# Edits to a minibinder against a DUF2753 family protein

A surface that mixes aromatic rings, small nonpolar residues and charged groups poses a chemical problem: a binder must cover the nonpolar parts without stripping water from polar groups that it cannot pair. The surface here is a largely helical site on a DUF2753 family protein from *Bowmanella denitrificans*, and the binder has 85 residues. All structures and binding outcomes below come from structure prediction, not from measurement.

Target sequence, possibly one domain of the protein: MERWQSHIMAGNDCLADRQLWAAIAHYQRAIAEAEQLLDEECDAKAAVTALVVSYHNLADLYSREAEPKLAEGQLRKVHEFVLSAMRHNGNNQAMAQALNWAFTKTYQALVEHYRQYGDGQDCLVPFPTSSQSLH

Starting binder: MKKFKLLDADEFEDILEDLEDEDAEFELIPVNEDGKLYLIFNIYTGDRDYELIIKDDEDFEAFVSYLNKLSKKNQKKLMKLFSNL

Modelled complex:
């Protein structure tokens, strides 16, 4: 956890100071640290939150750099990870709760991204229908 | 003949001179060695191949400082590579 926090804080500081490549590299290191925290299985909410925050900060960086396709890629990667993990973690209540929170956050981020940048909104995130997705 | 080199500050300045007017190819390889995570950054210039191993904070700081010196074209190539990690 301490290594992850260090990289997130350094990435944020570098981005504020307009040090683009330092920020990108710190956020990539943060993603790697979050994946390691998930493998350690010590604190489900902390590990899942670390992963989502890392990807979302990197996506925000790419949006600020006028790279909405790269930003979309990061948002989709973490959303698809959450969907896959939900299929495999039904027996772990702490992990399932963390993943439910993460599904909401990653879905909302994709919807907001497509609202701002257009075109992807028609095909990439499942919409609930009254007959199929709520059951 | 492929030549393996550890990158330092003086060597990277020479590489930047070789890259000014040429398209380079880059490769980022994430490595997991018994739970230790690090990056290998390969540069292919046609004449010489270079490798930077990025394991500790000193390697990381050198790497970042040199990315800022690359051409805009090469920086775009790297941005796409980082986005795919």
């Amino acid at each position: 956890m301490e290594r992850w926090q260090s990289h997130i804080m350094a990435g944020n500081d570098c981005l504020a100071d307009r040090q683009l490549w330092a920020a990108i590299a710190h956020y990539q290191r943060a993603i790697a640290e979050a994946e390691q925290l998930l493998d350690e299985e010590c604190d489900a909410k902390a590990a899942v939150t670390a992963l989502v925050v890392s990807y979302h900060n990197l996506a925000d960086l790419y949006s600020r750099e006028a790279e909405p396709k790269l930003a979309e890629g990061q948002l989709r990667k973490v959303h698809e990870f959450v969907l896959s993990a939900m299929r495999h973690n039904g027996n772990n209540q702490a992990m399932a709760q963390a993943l439910n929170w993460a599904f909401t956050k990653t879905y909302q981020a994709l919807v907001e991204h497509y609202r701002q940048y257009g075109d992807g909104q028609d095909c990439l995130v499942p919409f609930p229908t009254s007959s199929q997705s709520l059951h | 003949m492929k030549k393996f080199k550890l990158l330092d500050a003086d060597e990277f300045e020479d590489i930047l001179e070789d890259l000014e007017d040429e398209d380079a190819e880059f490769e980022l390889i994430p490595v997991n060695e018994d739970g230790k995570l690090y990056l290998i950054f390969n540069i292919y210039t046609g004449d010489r191949d270079y490798e930077l191993i990025i394991k500790d904070d000193e390697d990381f700081e050198a790497f970042v400082s040199y990315l800022n010196k690359l051409s805009k074209k090469n920086q775009k190539k790297l941005m796409k590579l980082f986005s795919n990690l």

At the outset, the binder's second and third helices surround target Trp21. The second also reaches target Ala25 and Arg29, while the third extends over target Tyr62 and Leu70 toward Lys77. Each mutant is made from, and compared with, the running best, initially the starting design.

## Val64Thr

Val64Thr, in the binder's second helix, ranks higher than the starting design and is kept. Valine and threonine both pack against target Trp21 and Ala22, so the contacts do not explain the gain. Threonine preserves the compact, branched shape while exchanging a methyl for a hydroxyl, which may suit a partly exposed position.

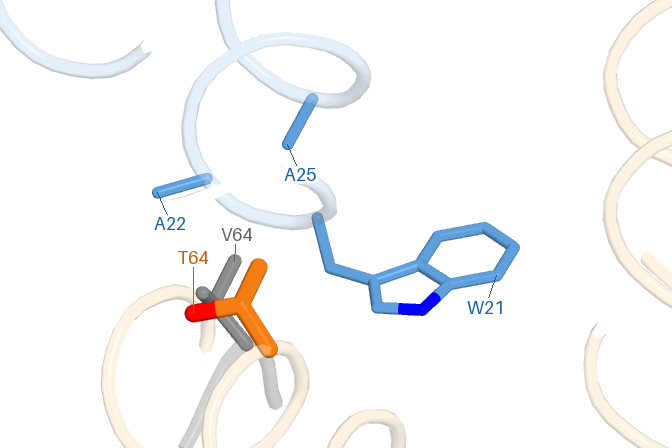
Val64Thr near target Trp21, Ala22 and Ala25, with the old side chain gray, the new one orange and target residues blue. In every panel, a dashed line is a polar contact in that particular model; the discussion ignores those that don't recur across predictions.

## Thr64Glu

With Thr64Glu, the modelled interaction gets far weaker, and threonine stays. The mutant has no reliable pose from which to read contacts. A long, charged side chain plausibly cannot fit where valine and threonine lie against target Trp21 and Ala22.

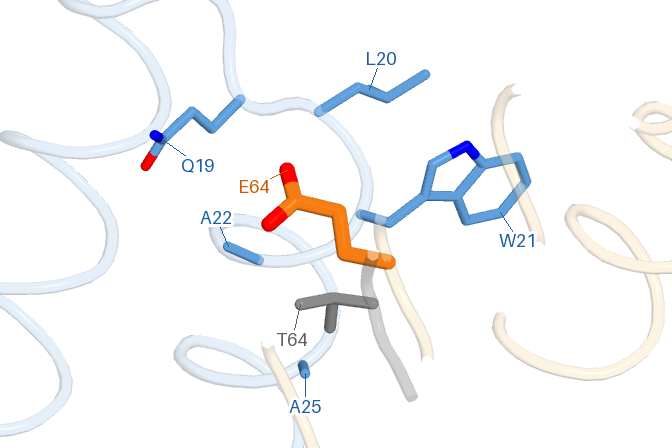
Thr64Glu near target Leu20, Trp21 and Ala22.

## Asn84Gly

Asn84Gly, at the end of the binder's third helix, is predicted to boost binding and joins the running best. Asparagine only grazes target Lys77, whereas the glycine backbone forms a hydrogen bond to it. Glycine adopts backbone angles that other residues find costly, and may let the helix end settle against the target.

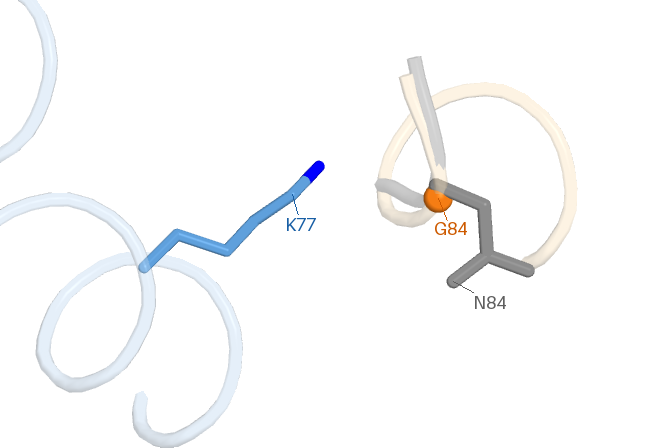
Asn84Gly beside target Lys77.

## Phe60Tyr

Computed binding goes up with Phe60Tyr, which is carried forward. In the running best, this second-helix phenylalanine packs only against target Arg29; tyrosine covers target Ala25 as well. The broader contact may account for the gain, which comes even though binder Gly84 loses its hydrogen bond to target Lys77.

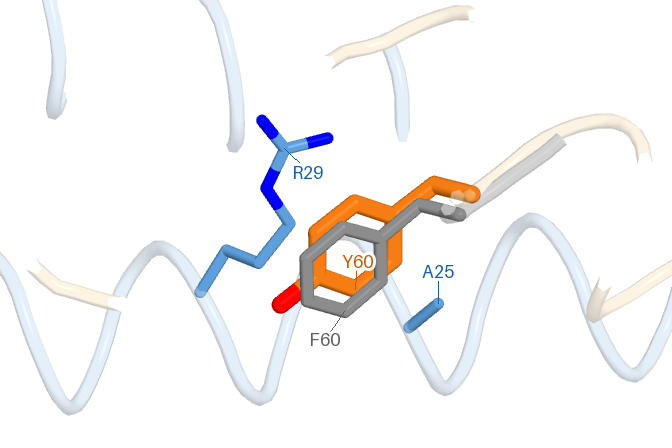
Phe60Tyr with target Ala25 and Arg29.

## Asp57Glu

Asp57Glu ranks about level with the running best, so aspartate is retained. Both acids form a salt bridge from the binder's second helix to target Arg29. The flexible arginine can presumably meet a carboxylate at either length.

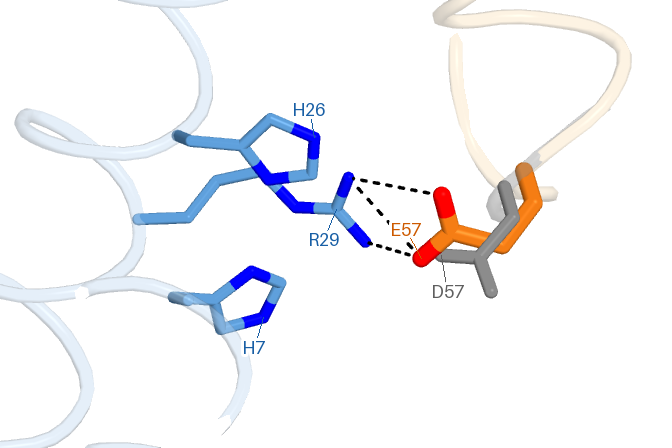
Asp57Glu near target His7, His26 and Arg29.

## Leu85His

Leu85His, at the binder's C-terminus, is predicted to destabilize the complex severely and is rejected. Leucine packs against target Gln28 and hydrogen-bonds through its backbone to target Lys77, while histidine makes no lasting contact with the target. A flat, polar ring seems a poor substitute for the aliphatic side chain that holds the chain end in place.

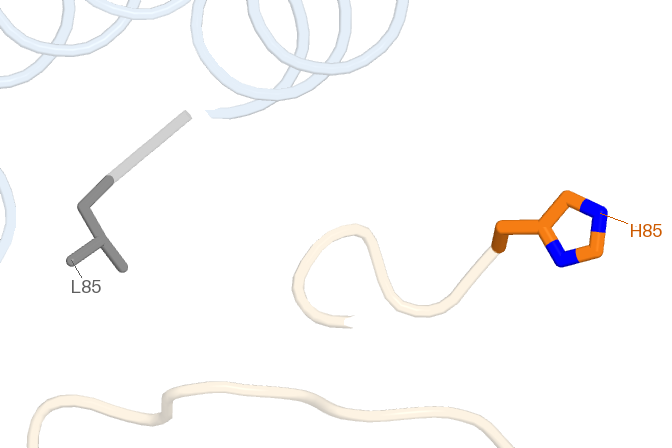
Leu85His, with the old binder laid onto the new pose and no target residue close enough to be drawn.

## Ser83Asp

Ser83Asp, in the binder's third helix, ranks far lower, leaving the running best unchanged. Serine packs against target Tyr62 and Leu70, and its backbone hydrogen-bonds to target Gln74 and Lys77. Aspartate gains a salt bridge to Lys77 and bonds to Gln74 through its side chain instead, but loses the packing on Tyr62. The ion pair probably cannot repay the cost of pressing a larger, charged group against a nonpolar patch.

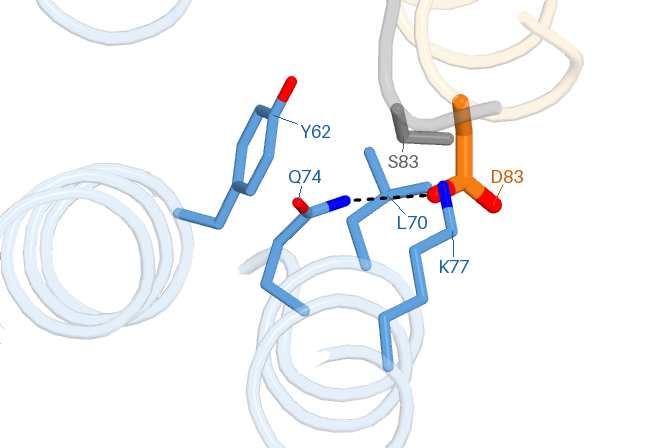
Ser83Asp among target Tyr62, Leu70, Gln74 and Lys77.

## Ser83Ala

Ser83Ala is predicted to stabilize the complex and becomes the running best. Alanine keeps serine's packing on target Tyr62 and Leu70, along with both backbone hydrogen bonds. With the partners unchanged, the gain may come from removing a hydroxyl from nonpolar surroundings and from alanine's preference for helices. Alanine, serine and aspartate thus rank in order of increasing polarity, from highest to lowest.

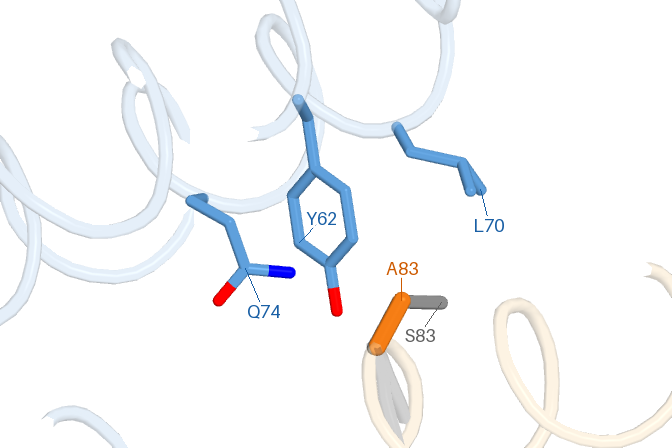
Ser83Ala among target Tyr62, Leu70 and Gln74.

## Lys80Val

Computed binding hardly moves with Lys80Val, and the edit is dropped. Both side chains merely brush target Leu70 from the binder's third helix. Nearby, binder Lys76 gains packing and a salt bridge with target Glu67, to no evident benefit.

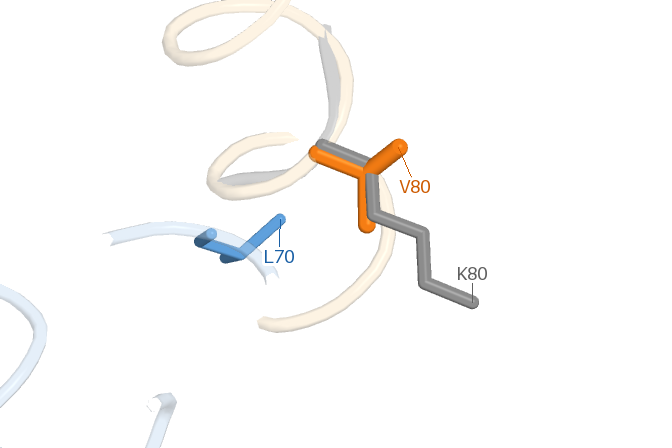
Lys80Val beside target Leu70.

## Tyr60Leu

Tyr60Leu is predicted to diminish binding sharply, so tyrosine remains. Leucine still touches target Ala25 but gives up target Arg29, and binder Asp57 loses its salt bridge to that arginine too. Since phenylalanine and tyrosine both pack against Arg29, an aromatic face may be what holds the arginine in position for the neighbouring acid.

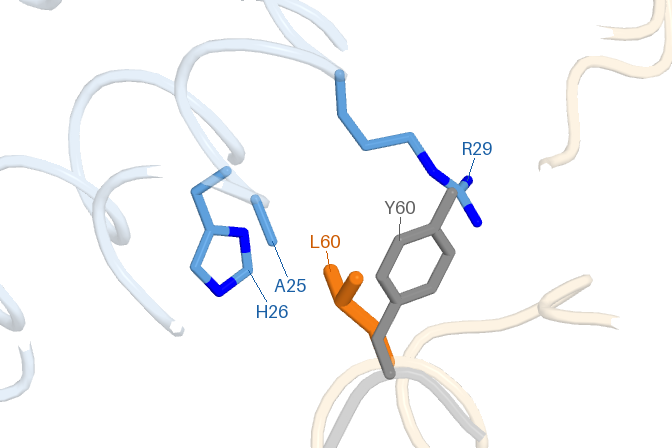
Tyr60Leu near target Ala25, His26 and Arg29.

## Asn32Lys

The modelled interaction gets stronger with Asn32Lys, in the binder's second strand, and the edit is adopted. Asparagine scarcely reaches target Gln36. Lysine packs against target Ala32, hydrogen-bonds to its backbone and forms a salt bridge with target Glu35.

The surroundings shift too. The backbone of binder Asp34 gains a hydrogen bond to target Arg3, binder Leu37 moves from target Ala32 to Gln28 and Arg29, and binder Phe82 stops packing on Gln28. Longer reach probably helps, though its effect cannot be separated from this rearrangement.

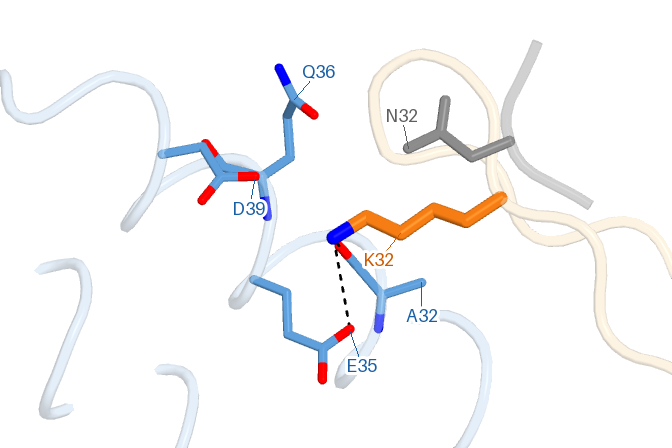
Asn32Lys near target Ala32, Glu35, Gln36 and Asp39.

## Ile29Lys

Ile29Lys leaves the modelled interaction about as strong as before and is not kept. Neither side chain at this position in the binder's second strand engages the target consistently. A backbone-to-backbone hydrogen bond appears between binder Gly35 and target Glu33, without lifting the rank.

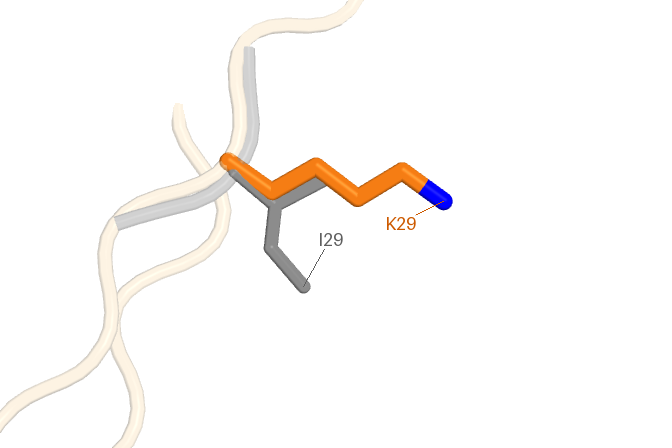
Ile29Lys, with no target residue close enough to be drawn.

## Asp34Asn

For Asp34Asn, in a binder loop, predicted binding is essentially unchanged, and aspartate stays. Both residues hydrogen-bond to target Arg3 through the backbone, which may be why the side-chain charge matters little. Binder Gly35 again pairs with the backbone of target Glu33.

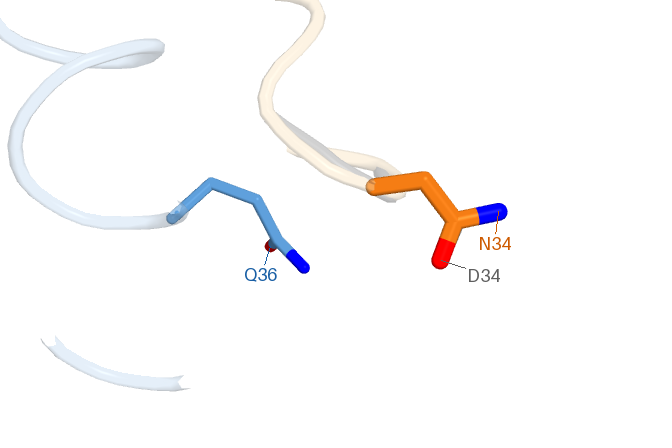
Asp34Asn beside target Gln36.

## Asp14Ser

Asp14Ser ranks much the same as the running best and is set aside. This position in the binder's first helix makes no persistent target contact with either residue. The bond from binder Gly35 to target Glu33 recurs, and its appearance after unrelated edits suggests a readily sampled loop arrangement.

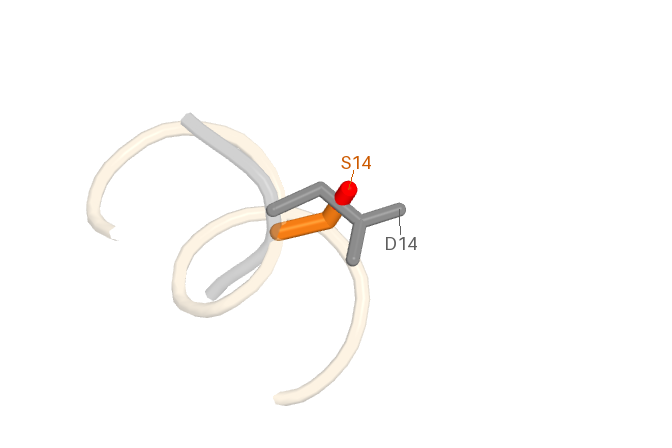
Asp14Ser, with no target residue near enough to be shown.

## Asn68Asp

Asn68Asp is predicted to have little effect on binding, so asparagine is retained. Both residues, in the binder's second helix, only skim target Trp21, and the added charge probably remains in water. The bond between binder Gly35 and target Glu33 appears here too.

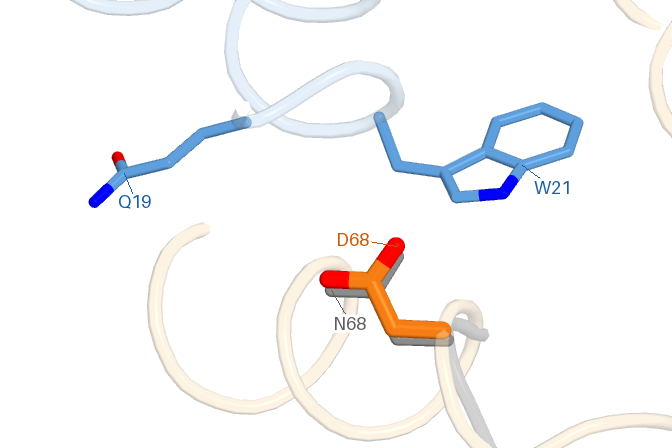
Asn68Asp near target Gln19 and Trp21.

## Lys32Tyr

With Lys32Tyr, computed binding holds roughly steady, and lysine stays. Tyrosine keeps the packing on target Ala32 but loses both the hydrogen bond to its backbone and the salt bridge to target Glu35. Binder Gly35 once more bonds to target Glu33. Lysine and tyrosine both reach Ala32 where asparagine does not, suggesting that this packing matters more than the charge.

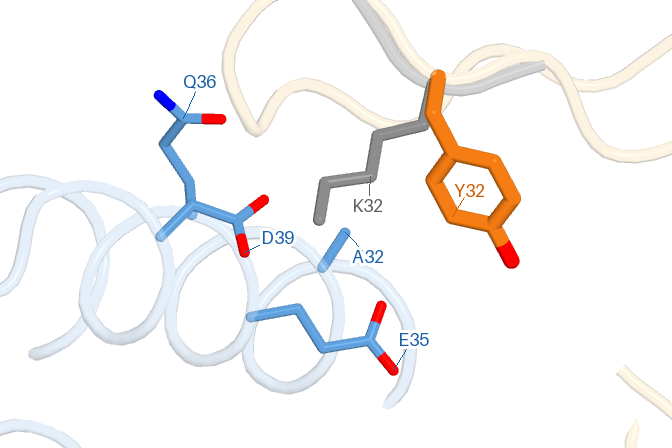
Lys32Tyr near target Ala32, Glu35, Gln36 and Asp39.

## The final design

The best design overall carries Asn32Lys/Phe60Tyr/Val64Thr/Ser83Ala/Asn84Gly. It ranks far higher than the starting design, and its interface is predicted with confidence.

Final binder: MKKFKLLDADEFEDILEDLEDEDAEFELIPVKEDGKLYLIFNIYTGDRDYELIIKDDEDYEAFTSYLNKLSKKNQKKLMKLFAGL

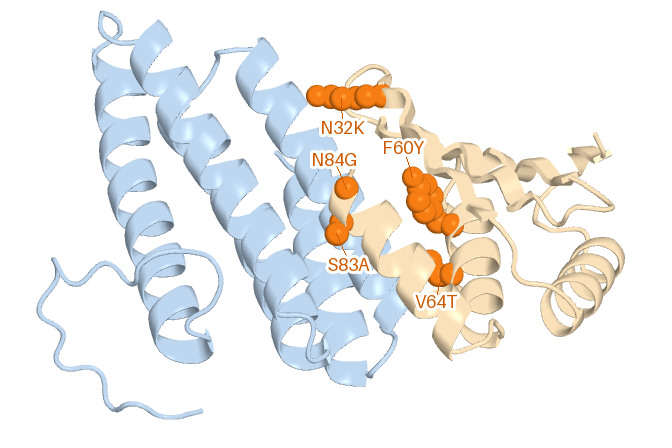
The final complex, with the target pale blue, the binder pale orange and the side chains that differ from the start as orange spheres.

## What this target wants from a binder

The predictions favor close packing around target Trp21, supplied by binder Thr64, Leu67, Gln75, Leu78, Met79 and Phe82, with Gln75 adding a hydrogen bond. Of these, only position 64 is varied, and it does best with a compact side chain, threonine ahead of valine.

Against target Arg29, they favor an aromatic ring at binder position 60, preferably tyrosine, beside either acid at 57. At the binder's C-terminal end, they favor a small nonpolar residue at 83 against target Tyr62 and Leu70, glycine at 84, and leucine at 85 against target Gln28. Binder position 32 does well with a side chain long enough to reach target Ala32, whether lysine or tyrosine. The edits at binder positions 14, 29, 34, 68 and 80 make little computed difference.

The predictions argue against acids at the closely packed binder positions 64 and 83, even where a salt bridge can form, against leucine in place of the ring at 60, and against histidine at 85.